Q: The target is the MTTase N-terminal domain of tRNA-2-methylthio-N(6)-dimethylallyladenosine synthase from Chlorobium luteolum: RRFYIQTFGCQMNEADSGIIARVLLDAGFRRADTEQDADVVLLNTCAVRENAVEKIAHLLEHLKGAKKRRKTLQVGVLGCVPQHQREEMFSRFPAIDFIAGPDSYRRLPSLIDDAAS

The starting binder is a 121-residue nanobody: QWQLVESGGGLVQAGGSLRLSCTASGFTFGDYLMGWYRQTAGNEREWVAWILDGGLALYADSVKGRFTISRDNAKNTVYLQMNSLKPEDTAVYYCAASSEYVRGPRGINYWGQGTPVTVSS

This is the structural model for those sequences.
Amino acid sequence: RRFYIQTFGCQMNEADSGIIARVLLDAGFRRADTEQDADVVLLNTCAVRENAVEKIAHLLEHLKGAKKRRKTLQVGVLGCVPQHQREEMFSRFPAIDFIAGPDSYRRLPSLIDDAAS
Amino acid sequence: QWQLVESGGGLVQAGGSLRLSCTASGFTFGDYLMGWYRQTAGNEREWVAWILDGGLALYADSVKGRFTISRDNAKNTVYLQMNSLKPEDTAVYYCAASSEYVRGPRGINYWGQGTPVTVSS
């Protein structure tokens, strides 16, 4: 299973993307070179300065179309997104399979898929 | 410690109604998304509805307009009112609780034991 992380925002989000990638690599996932090659696409964002929903809306609409062609594609939104924006994203974008904050990064393998154990 | 107890399943004619209930204990009910999934033999559990921790209700396209989810935090209970039932609604219905926003069966913290619903034509 391959993952792709699209990181939005500052250097702190880049560091979090590194932690996220390490969790997934340790769980047996591999990196994808592009979003098109991934089984799971993770959008790492934090909307402290701006509305995170608007920053990623175009990508989520693109991923909605991609999920129609790739039935196993999963999409997660990560980062410190305020509660009201999490509810808005989840209700507006059926392409999102899960939303997880930093406290849940260790659980990411279980949120993505039940591995054949 | 934790428990989810479903009730209200049974046999009903197409076009009829059922109301499912799920009573929770052993965790802080108000902090969780509460919802319902259903499963037919040989398939993964399918998401039916969530009521979010903020009270917003979300539904799968296949049940919109027919099913209504609600919660009573004073009774630690979530309800699924199922109207205009169709034979394709036949499944085992599972109560679910999640601390994360999820749509698939993955990442669910707590599952009930399930309550069977059969809709005859």

Where do they meet?

A: All structures and binding outcomes here are predictions, with no measurements behind them. Numbering is sequential along each chain, not an antibody scheme.

The binder's CDR2 rests against the target helix carrying Gln83, Glu87, Phe90 and Ser91. CDR3 pairs backbone to backbone with target Asp97 and Ile99, then reaches the region from target Ser104 to Asp113. Each trial modifies the best design so far, the incumbent.

Q: The first trial is p.Gly30Ser/p.Leu56Arg/p.Leu58Val. Gly30 in CDR1 has no stable target contact; in CDR2, Leu56 grazes target Ser91 and Leu58 lies against target Phe90 and Ser91. Is predicted binding stronger or weaker?

A: Stronger, and this becomes the incumbent. Arg56 rests on target Glu87, Val58 keeps leucine's partners, and Ser30 stays unengaged. Binder Leu52 also gains target Phe90, and binder Arg106 gains target Leu111. A positive charge near Glu87 plausibly helps, but no substitution can be credited alone.

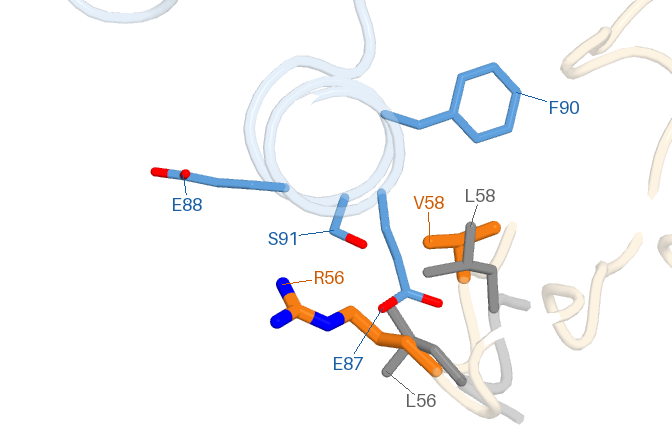
p.Leu58Val and p.Leu56Arg near target Glu87, Phe90 and Ser91, with old side chains gray, new ones orange and target residues blue. Here and below, any dashes link polar atoms that lie close in one sampled model; a bond that most other predictions lack is treated as absent in the text.

Q: Val102 in CDR3 sits against target Phe98. Is p.Val102Pro a gain-of-affinity substitution?

A: No, it sharply reduces predicted affinity, and no reliable bound arrangement emerges. Proline restricts the backbone, which probably disrupts the pairing that both neighboring residues make with the target.

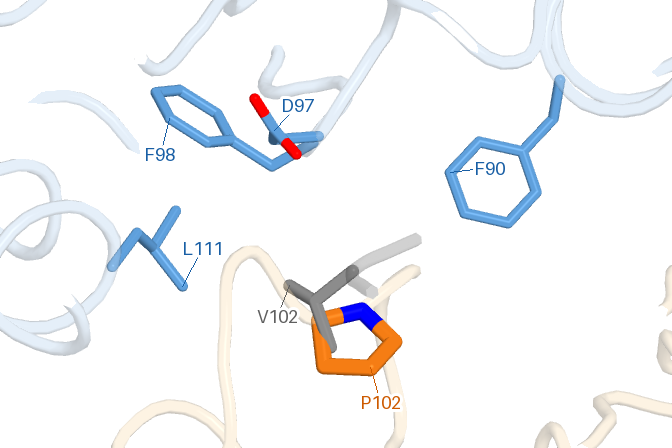
p.Val102Pro overlaid on the earlier pose, near target Asp97 and Phe98.

Q: Tyr101 in CDR3 touches target Glu87, Phe90 and Ile99, with a backbone hydrogen bond to Ile99. Does p.Tyr101Phe strengthen the binder's hold?

A: No, modelled binding gets weaker. Phenylalanine keeps those contacts and adds target Gln83 and Arg86. However, binder Leu52 and Val58 lose target Phe90, and binder Gly54 loses its backbone hydrogen bond to target Glu87. The tyrosine hydroxyl may help seat the binder against this polar helix surface.

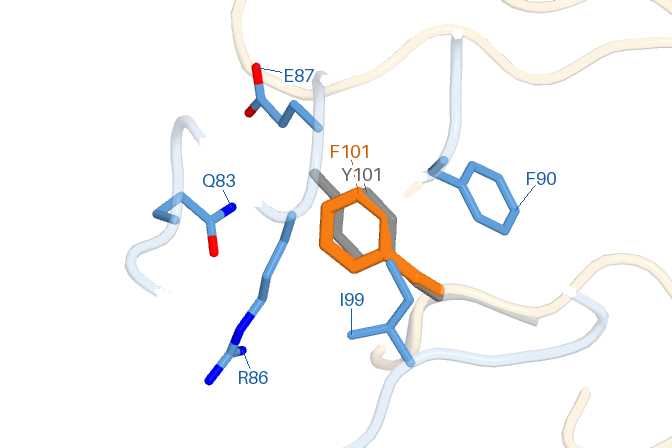
p.Tyr101Phe among target Gln83, Arg86, Glu87, Phe90 and Ile99.

Q: Leu52 in CDR2 contacts target Glu87 and Phe90. Should I prioritize p.Leu52Phe when choosing binders to make?

A: No, deprioritize it; predicted binding falls steeply. The ring touches the same residues, but binder Gly54 loses its bond to Glu87 and binder Val58 leaves Phe90. The extra bulk may displace the rest of CDR2.

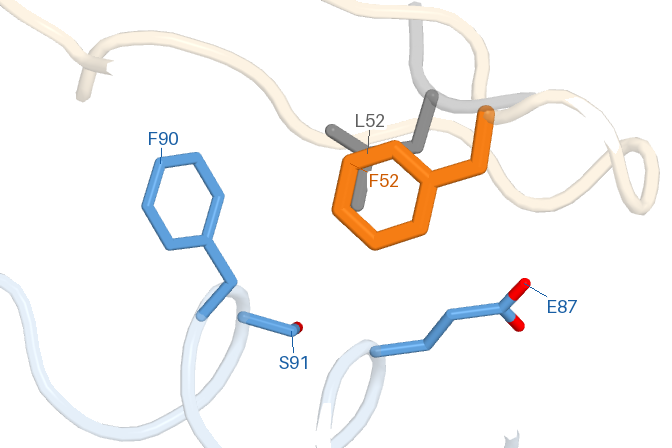
p.Leu52Phe beside target Glu87, Phe90 and Ser91.

Q: p.Tyr101Ala removes the ring lying against target Glu87, Phe90 and Ile99. Does that tend to improve or spoil binding?

A: It is predicted to spoil it badly, leaving no dependable pose. A methyl group probably cannot fill the space between the target's helix and strand.

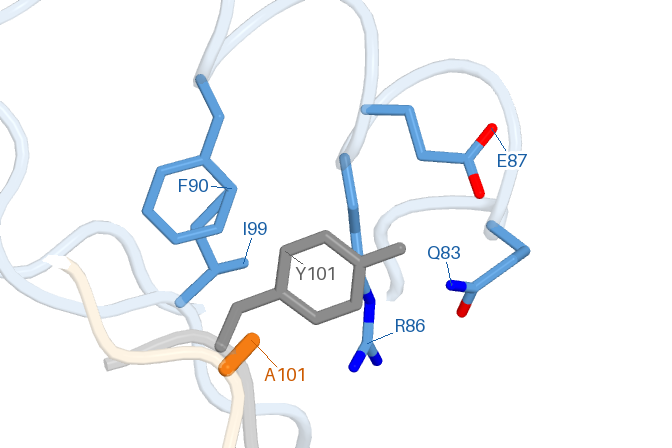
p.Tyr101Ala with target Glu87, Phe90 and Ile99.

Q: Binder Val58 touches target Phe90 and Ser91, Tyr101 spans that helix and strand, and Arg106 in CDR3 meets target Leu111, Asp113 and Asp114. Does p.Val58Tyr/p.Tyr101Glu/p.Arg106Met compromise binding relative to the incumbent?

A: Yes, severely in the prediction, and the binder cannot be placed with confidence. Losing the ring at 101, removing a positive charge near the aspartates and enlarging position 58 could each contribute.

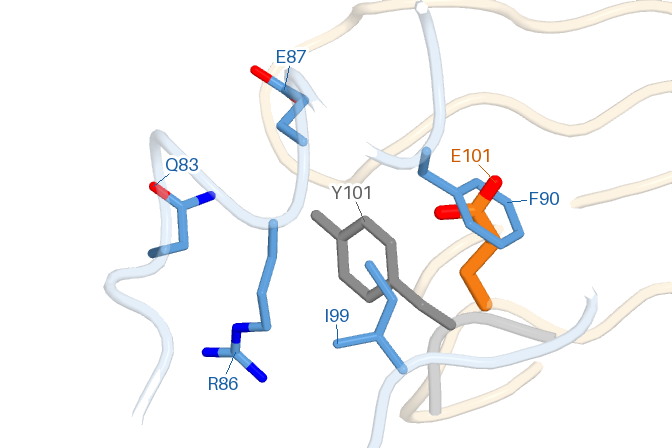
p.Tyr101Glu overlaid on the earlier pose, near target Glu87, Phe90 and Ile99.

Q: Arg103 in CDR3 hydrogen-bonds to the backbone of target Phe90 and Ile96, leans on Phe90 and Asp97, and pairs with Asp97's backbone. Is binding stronger or weaker with p.Arg103Met?

A: Weaker, as computed. Methionine retains the packing and backbone pairing but cannot donate arginine's side-chain hydrogen bonds, the likely cost. Other contacts shift both ways: binder Val102 gains target Ala115, for example, while binder Glu100 loses its bond to target Ser104.

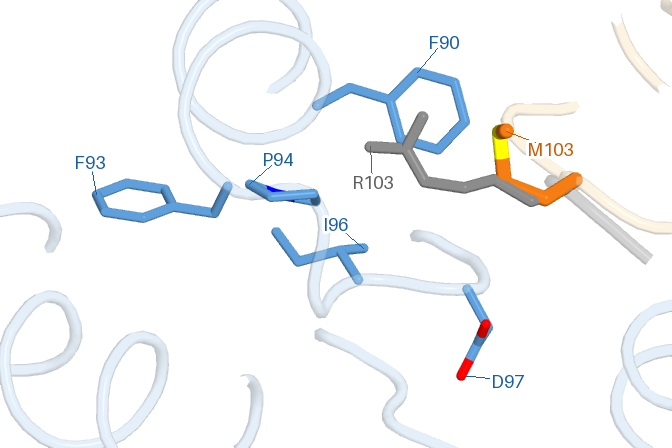
p.Arg103Met beside target Phe90, Ile96 and Asp97.

Q: Binder Gly54 bonds through its backbone to target Glu87, Tyr101 touches target Glu87, Phe90 and Ile99, and Gly104 in CDR3 has no lasting contact. Does p.Gly54Gln/p.Tyr101Gly/p.Gly104Glu gain affinity?

A: No, predicted affinity drops greatly, with no credible complex. Given the alanine result, losing Tyr101 may be enough, so this says little about the other positions.

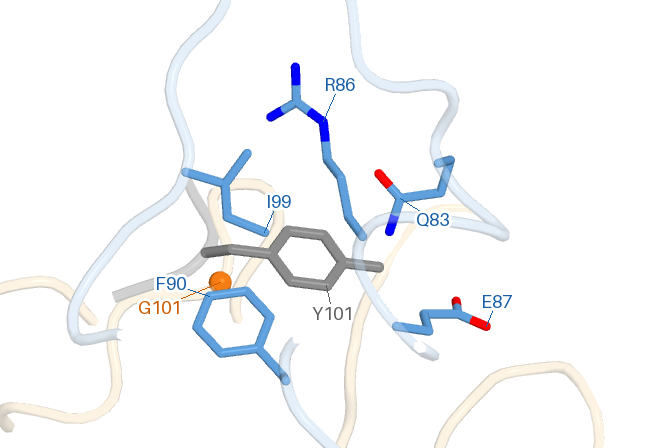
p.Tyr101Gly with target Gln83, Glu87, Phe90 and Ile99.

Q: Binder Leu52 contacts target Glu87 and Phe90, Arg56 also meets Glu87, and Arg103 bonds to the target backbone at Phe90 and Ile96. Does p.Leu52Asn/p.Arg56Tyr/p.Arg103Leu strengthen the hold?

A: No, computed binding gets much weaker and the pose is unresolved. Leucine cannot supply Arg103's side-chain bonds, and tyrosine removes a positive charge near Glu87, but the individual effects cannot be separated.

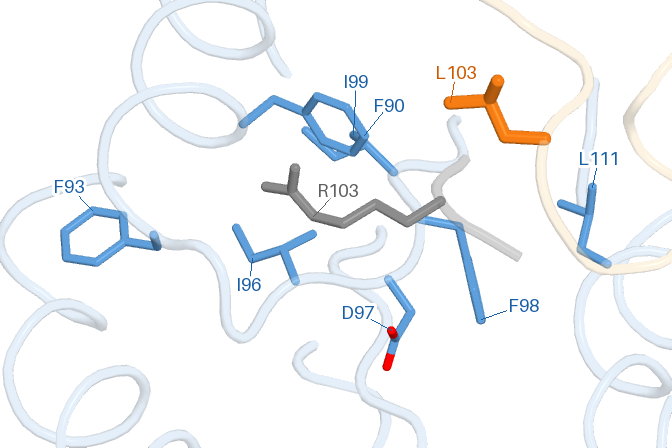
p.Arg103Leu overlaid on the earlier pose, near target Phe90, Ile96 and Asp97.

Q: Should I prioritize p.Arg103Glu, which changes only that arginine reaching target Phe90, Ile96 and Asp97?

A: No, expected binding falls a long way, and no trustworthy pose remains. Backbone carbonyl oxygens need hydrogen-bond donors. Glutamate offers none from its side chain and may also repel Asp97, which could explain why it fares worse than methionine.

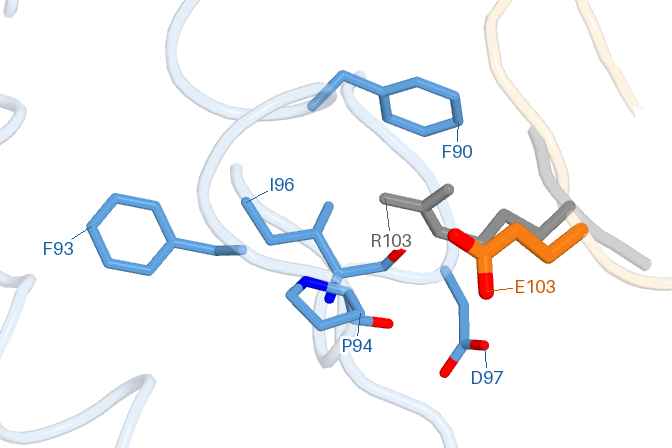
p.Arg103Glu overlaid on the earlier pose, near target Phe90, Pro94 and Asp97.

Q: Would p.Tyr101Asp, replacing the ring against target Glu87, Phe90 and Ile99, tend to improve or spoil binding?

A: It spoils predicted binding heavily, with no clear placement. Aspartate probably sacrifices the packing while bringing negative charge near Glu87.

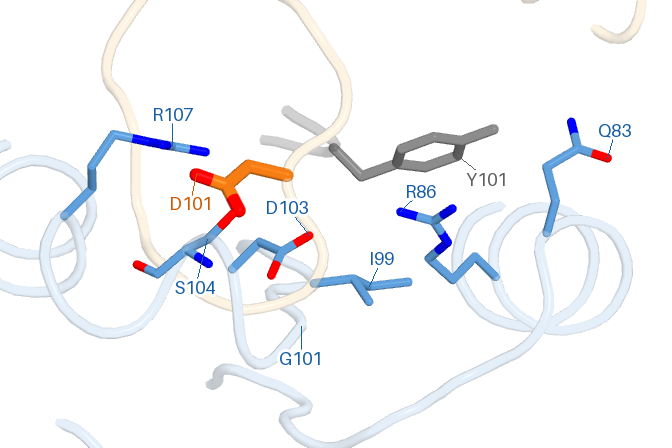
p.Tyr101Asp overlaid on the earlier pose, near target Gln83, Arg86 and Ile99.

Q: Does p.Leu52Tyr, at the leucine touching target Glu87 and Phe90, compromise binding relative to the incumbent?

A: Yes, the predicted loss is large, and the binding geometry is uncertain. Together with phenylalanine, this suggests that position 52 lacks room for an aromatic ring.

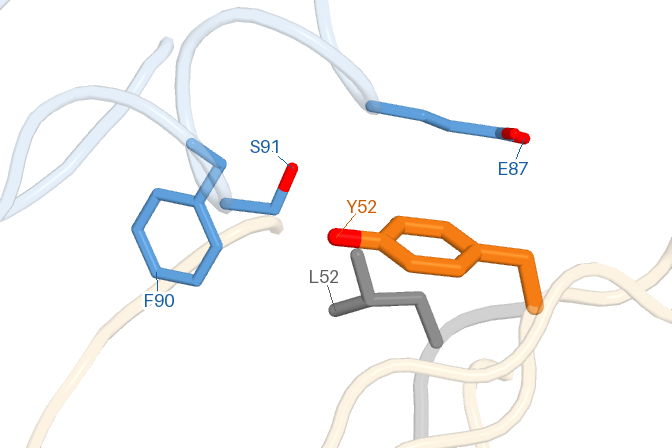
p.Leu52Tyr beside target Glu87, Phe90 and Ser91.

Q: Pro105 in CDR3 makes no persistent target contact. Which word fits binding with p.Pro105Asn, stronger or weaker?

A: Weaker by far in the prediction, with no convincing pose. Contacts do not explain this; proline may hold the loop in the shape its neighbors need.

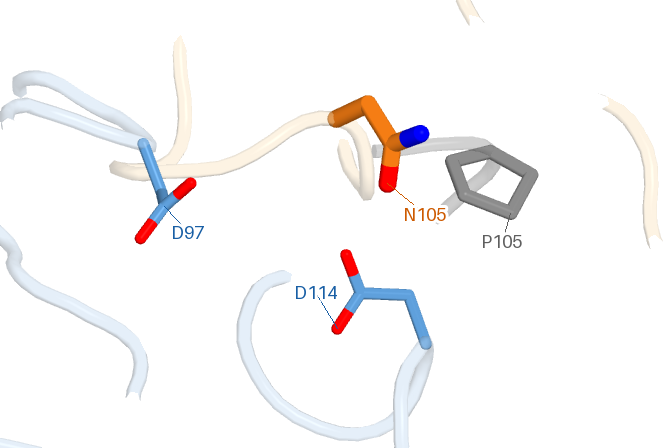
p.Pro105Asn overlaid on the earlier pose, near target Asp97 and Asp114.

Q: Binder Leu52 and Tyr101 share target Glu87 and Phe90, while Arg106 lies along target Leu111, Asp113 and Asp114. Is p.Leu52Val/p.Tyr101Ile/p.Arg106His a gain-of-affinity combination?

A: No, it greatly reduces modelled affinity and yields no well-defined complex. Branched isoleucine may be a poor substitute for a flat ring, though the other substitutions could share the blame.

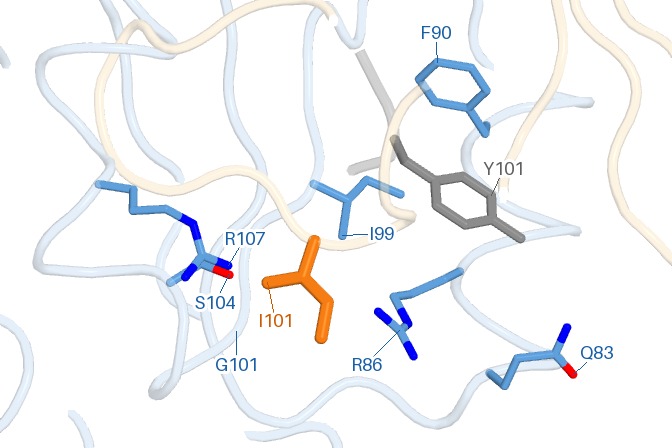
p.Tyr101Ile overlaid on the earlier pose, near target Arg86, Phe90 and Ile99.

Q: Binder Gly104 has no regular partner on the target. Does p.Gly104Arg strengthen the hold?

A: Yes, it strengthens predicted binding and joins the incumbent. Arg104 forms salt bridges with target Asp97 and Asp113, rests against target Gln74 and Asp97, and hydrogen-bonds to target Leu73's backbone. These gains apparently outweigh the like charge of nearby target Lys67 and some packing lost by binder Arg103 and Arg106.

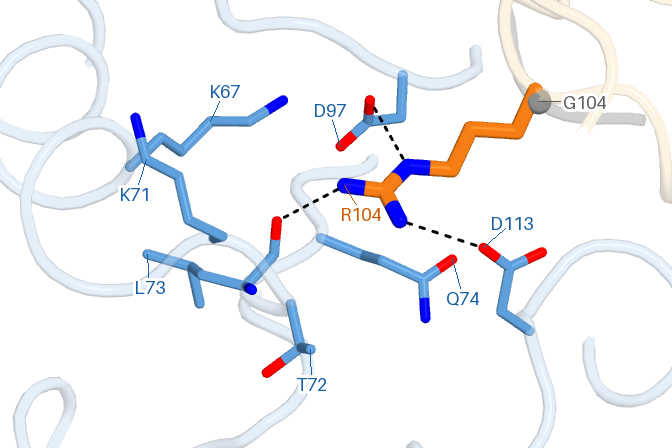
p.Gly104Arg among target Lys67, Leu73, Gln74, Asp97 and Asp113.

Q: In this incumbent, Val102 still touches target Phe98. Should I prioritize p.Val102Pro here?

A: No, predicted binding again plunges, without a reliable pose. The added salt bridges seemingly cannot offset a distorted backbone.

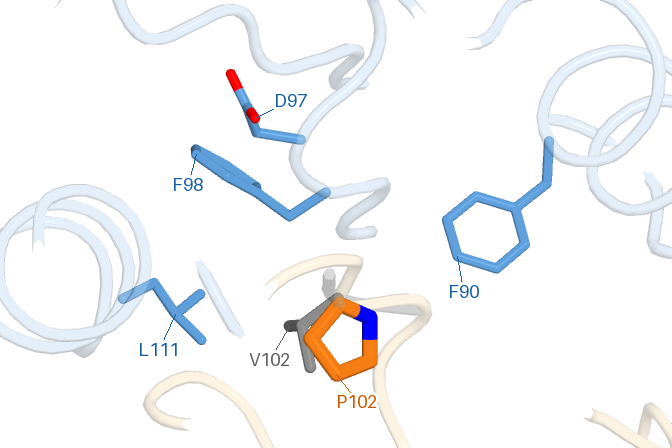
p.Val102Pro with target Phe90, Asp97, Phe98 and Leu111.

Q: Binder Tyr101 now hydrogen-bonds to target Gln83, touches target Arg86, Glu87, Phe90 and Ile99, and keeps its backbone pairing. Does p.Tyr101Gly alone tend to improve or spoil binding?

A: It is expected to spoil it drastically, and the binder finds no settled position. Glycine removes the side chain and probably loosens the paired backbone too.

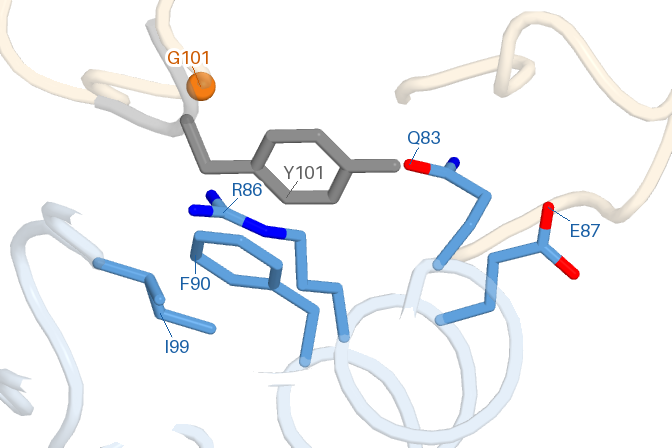
p.Tyr101Gly among target Gln83, Arg86, Glu87, Phe90 and Ile99.

Q: Binder Leu52 still lies against target Glu87 and Phe90. Does p.Leu52Asn alone compromise binding relative to the incumbent?

A: No, it is a predicted improvement and is kept. Asn52 only brushes Glu87, but binder Trp47 now meets Phe90, and binder Arg56 packs against Glu87 with a salt bridge. Binder Asp53 no longer sits near Glu87's like charge, although it and binder Gly54 lose their hydrogen bonds to the helix. A smaller, polar residue may let CDR2 settle more favorably. The earlier combination containing this substitution was thus a poor guide to its effect here.

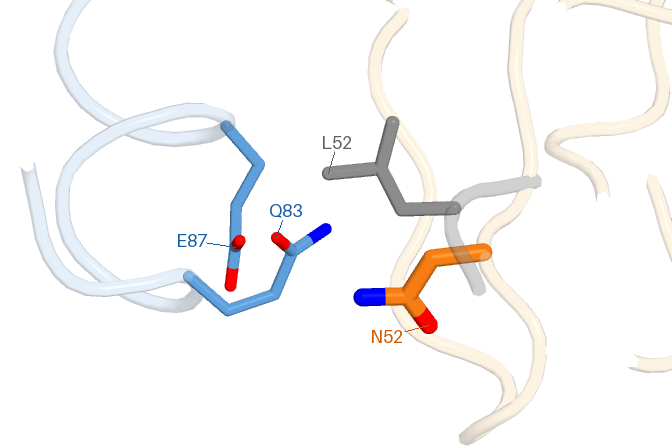
p.Leu52Asn near target Gln83 and Glu87, with the old binder overlaid on the new pose.

Q: Which design comes out best overall?

A: The one carrying p.Gly30Ser/p.Leu52Asn/p.Leu56Arg/p.Leu58Val/p.Gly104Arg, predicted to bind far better than the start, with a confidently modelled interface: QWQLVESGGGLVQAGGSLRLSCTASGFTFSDYLMGWYRQTAGNEREWVAWINDGGRAVYADSVKGRFTISRDNAKNTVYLQMNSLKPEDTAVYYCAASSEYVRRPRGINYWGQGTPVTVSS

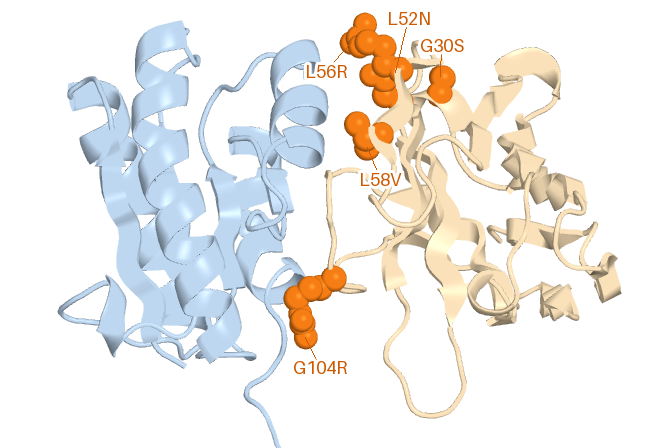
The whole final complex, with the target pale blue, the binder pale orange and side chains that differ from the start as orange spheres.

Q: What does this target want from a binder?

A: The predictions favor a CDR3 that pairs with the target backbone at Asp97 and Ile99. Binder position 101 prefers tyrosine, with even phenylalanine falling short. Val102 covers target Phe98, Arg103 donates hydrogen bonds to the target backbone between Phe90 and Ile96, and Pro105 probably shapes the loop. Arginine at binder 104 suits the acidic patch around target Asp97 and Asp113. Binder Arg106 forms salt bridges with target Asp113 and Asp114, though no trial isolates it.

In CDR2, they favor compact, polar asparagine at 52, alongside Arg56 facing target Glu87 and Val58 by target Ser91; the support for those two comes from a combined change. They disfavor aromatic rings at binder position 52, small or acidic residues at 101, proline at 102, a side chain without hydrogen-bond donors at 103, and exchanging Pro105 for asparagine.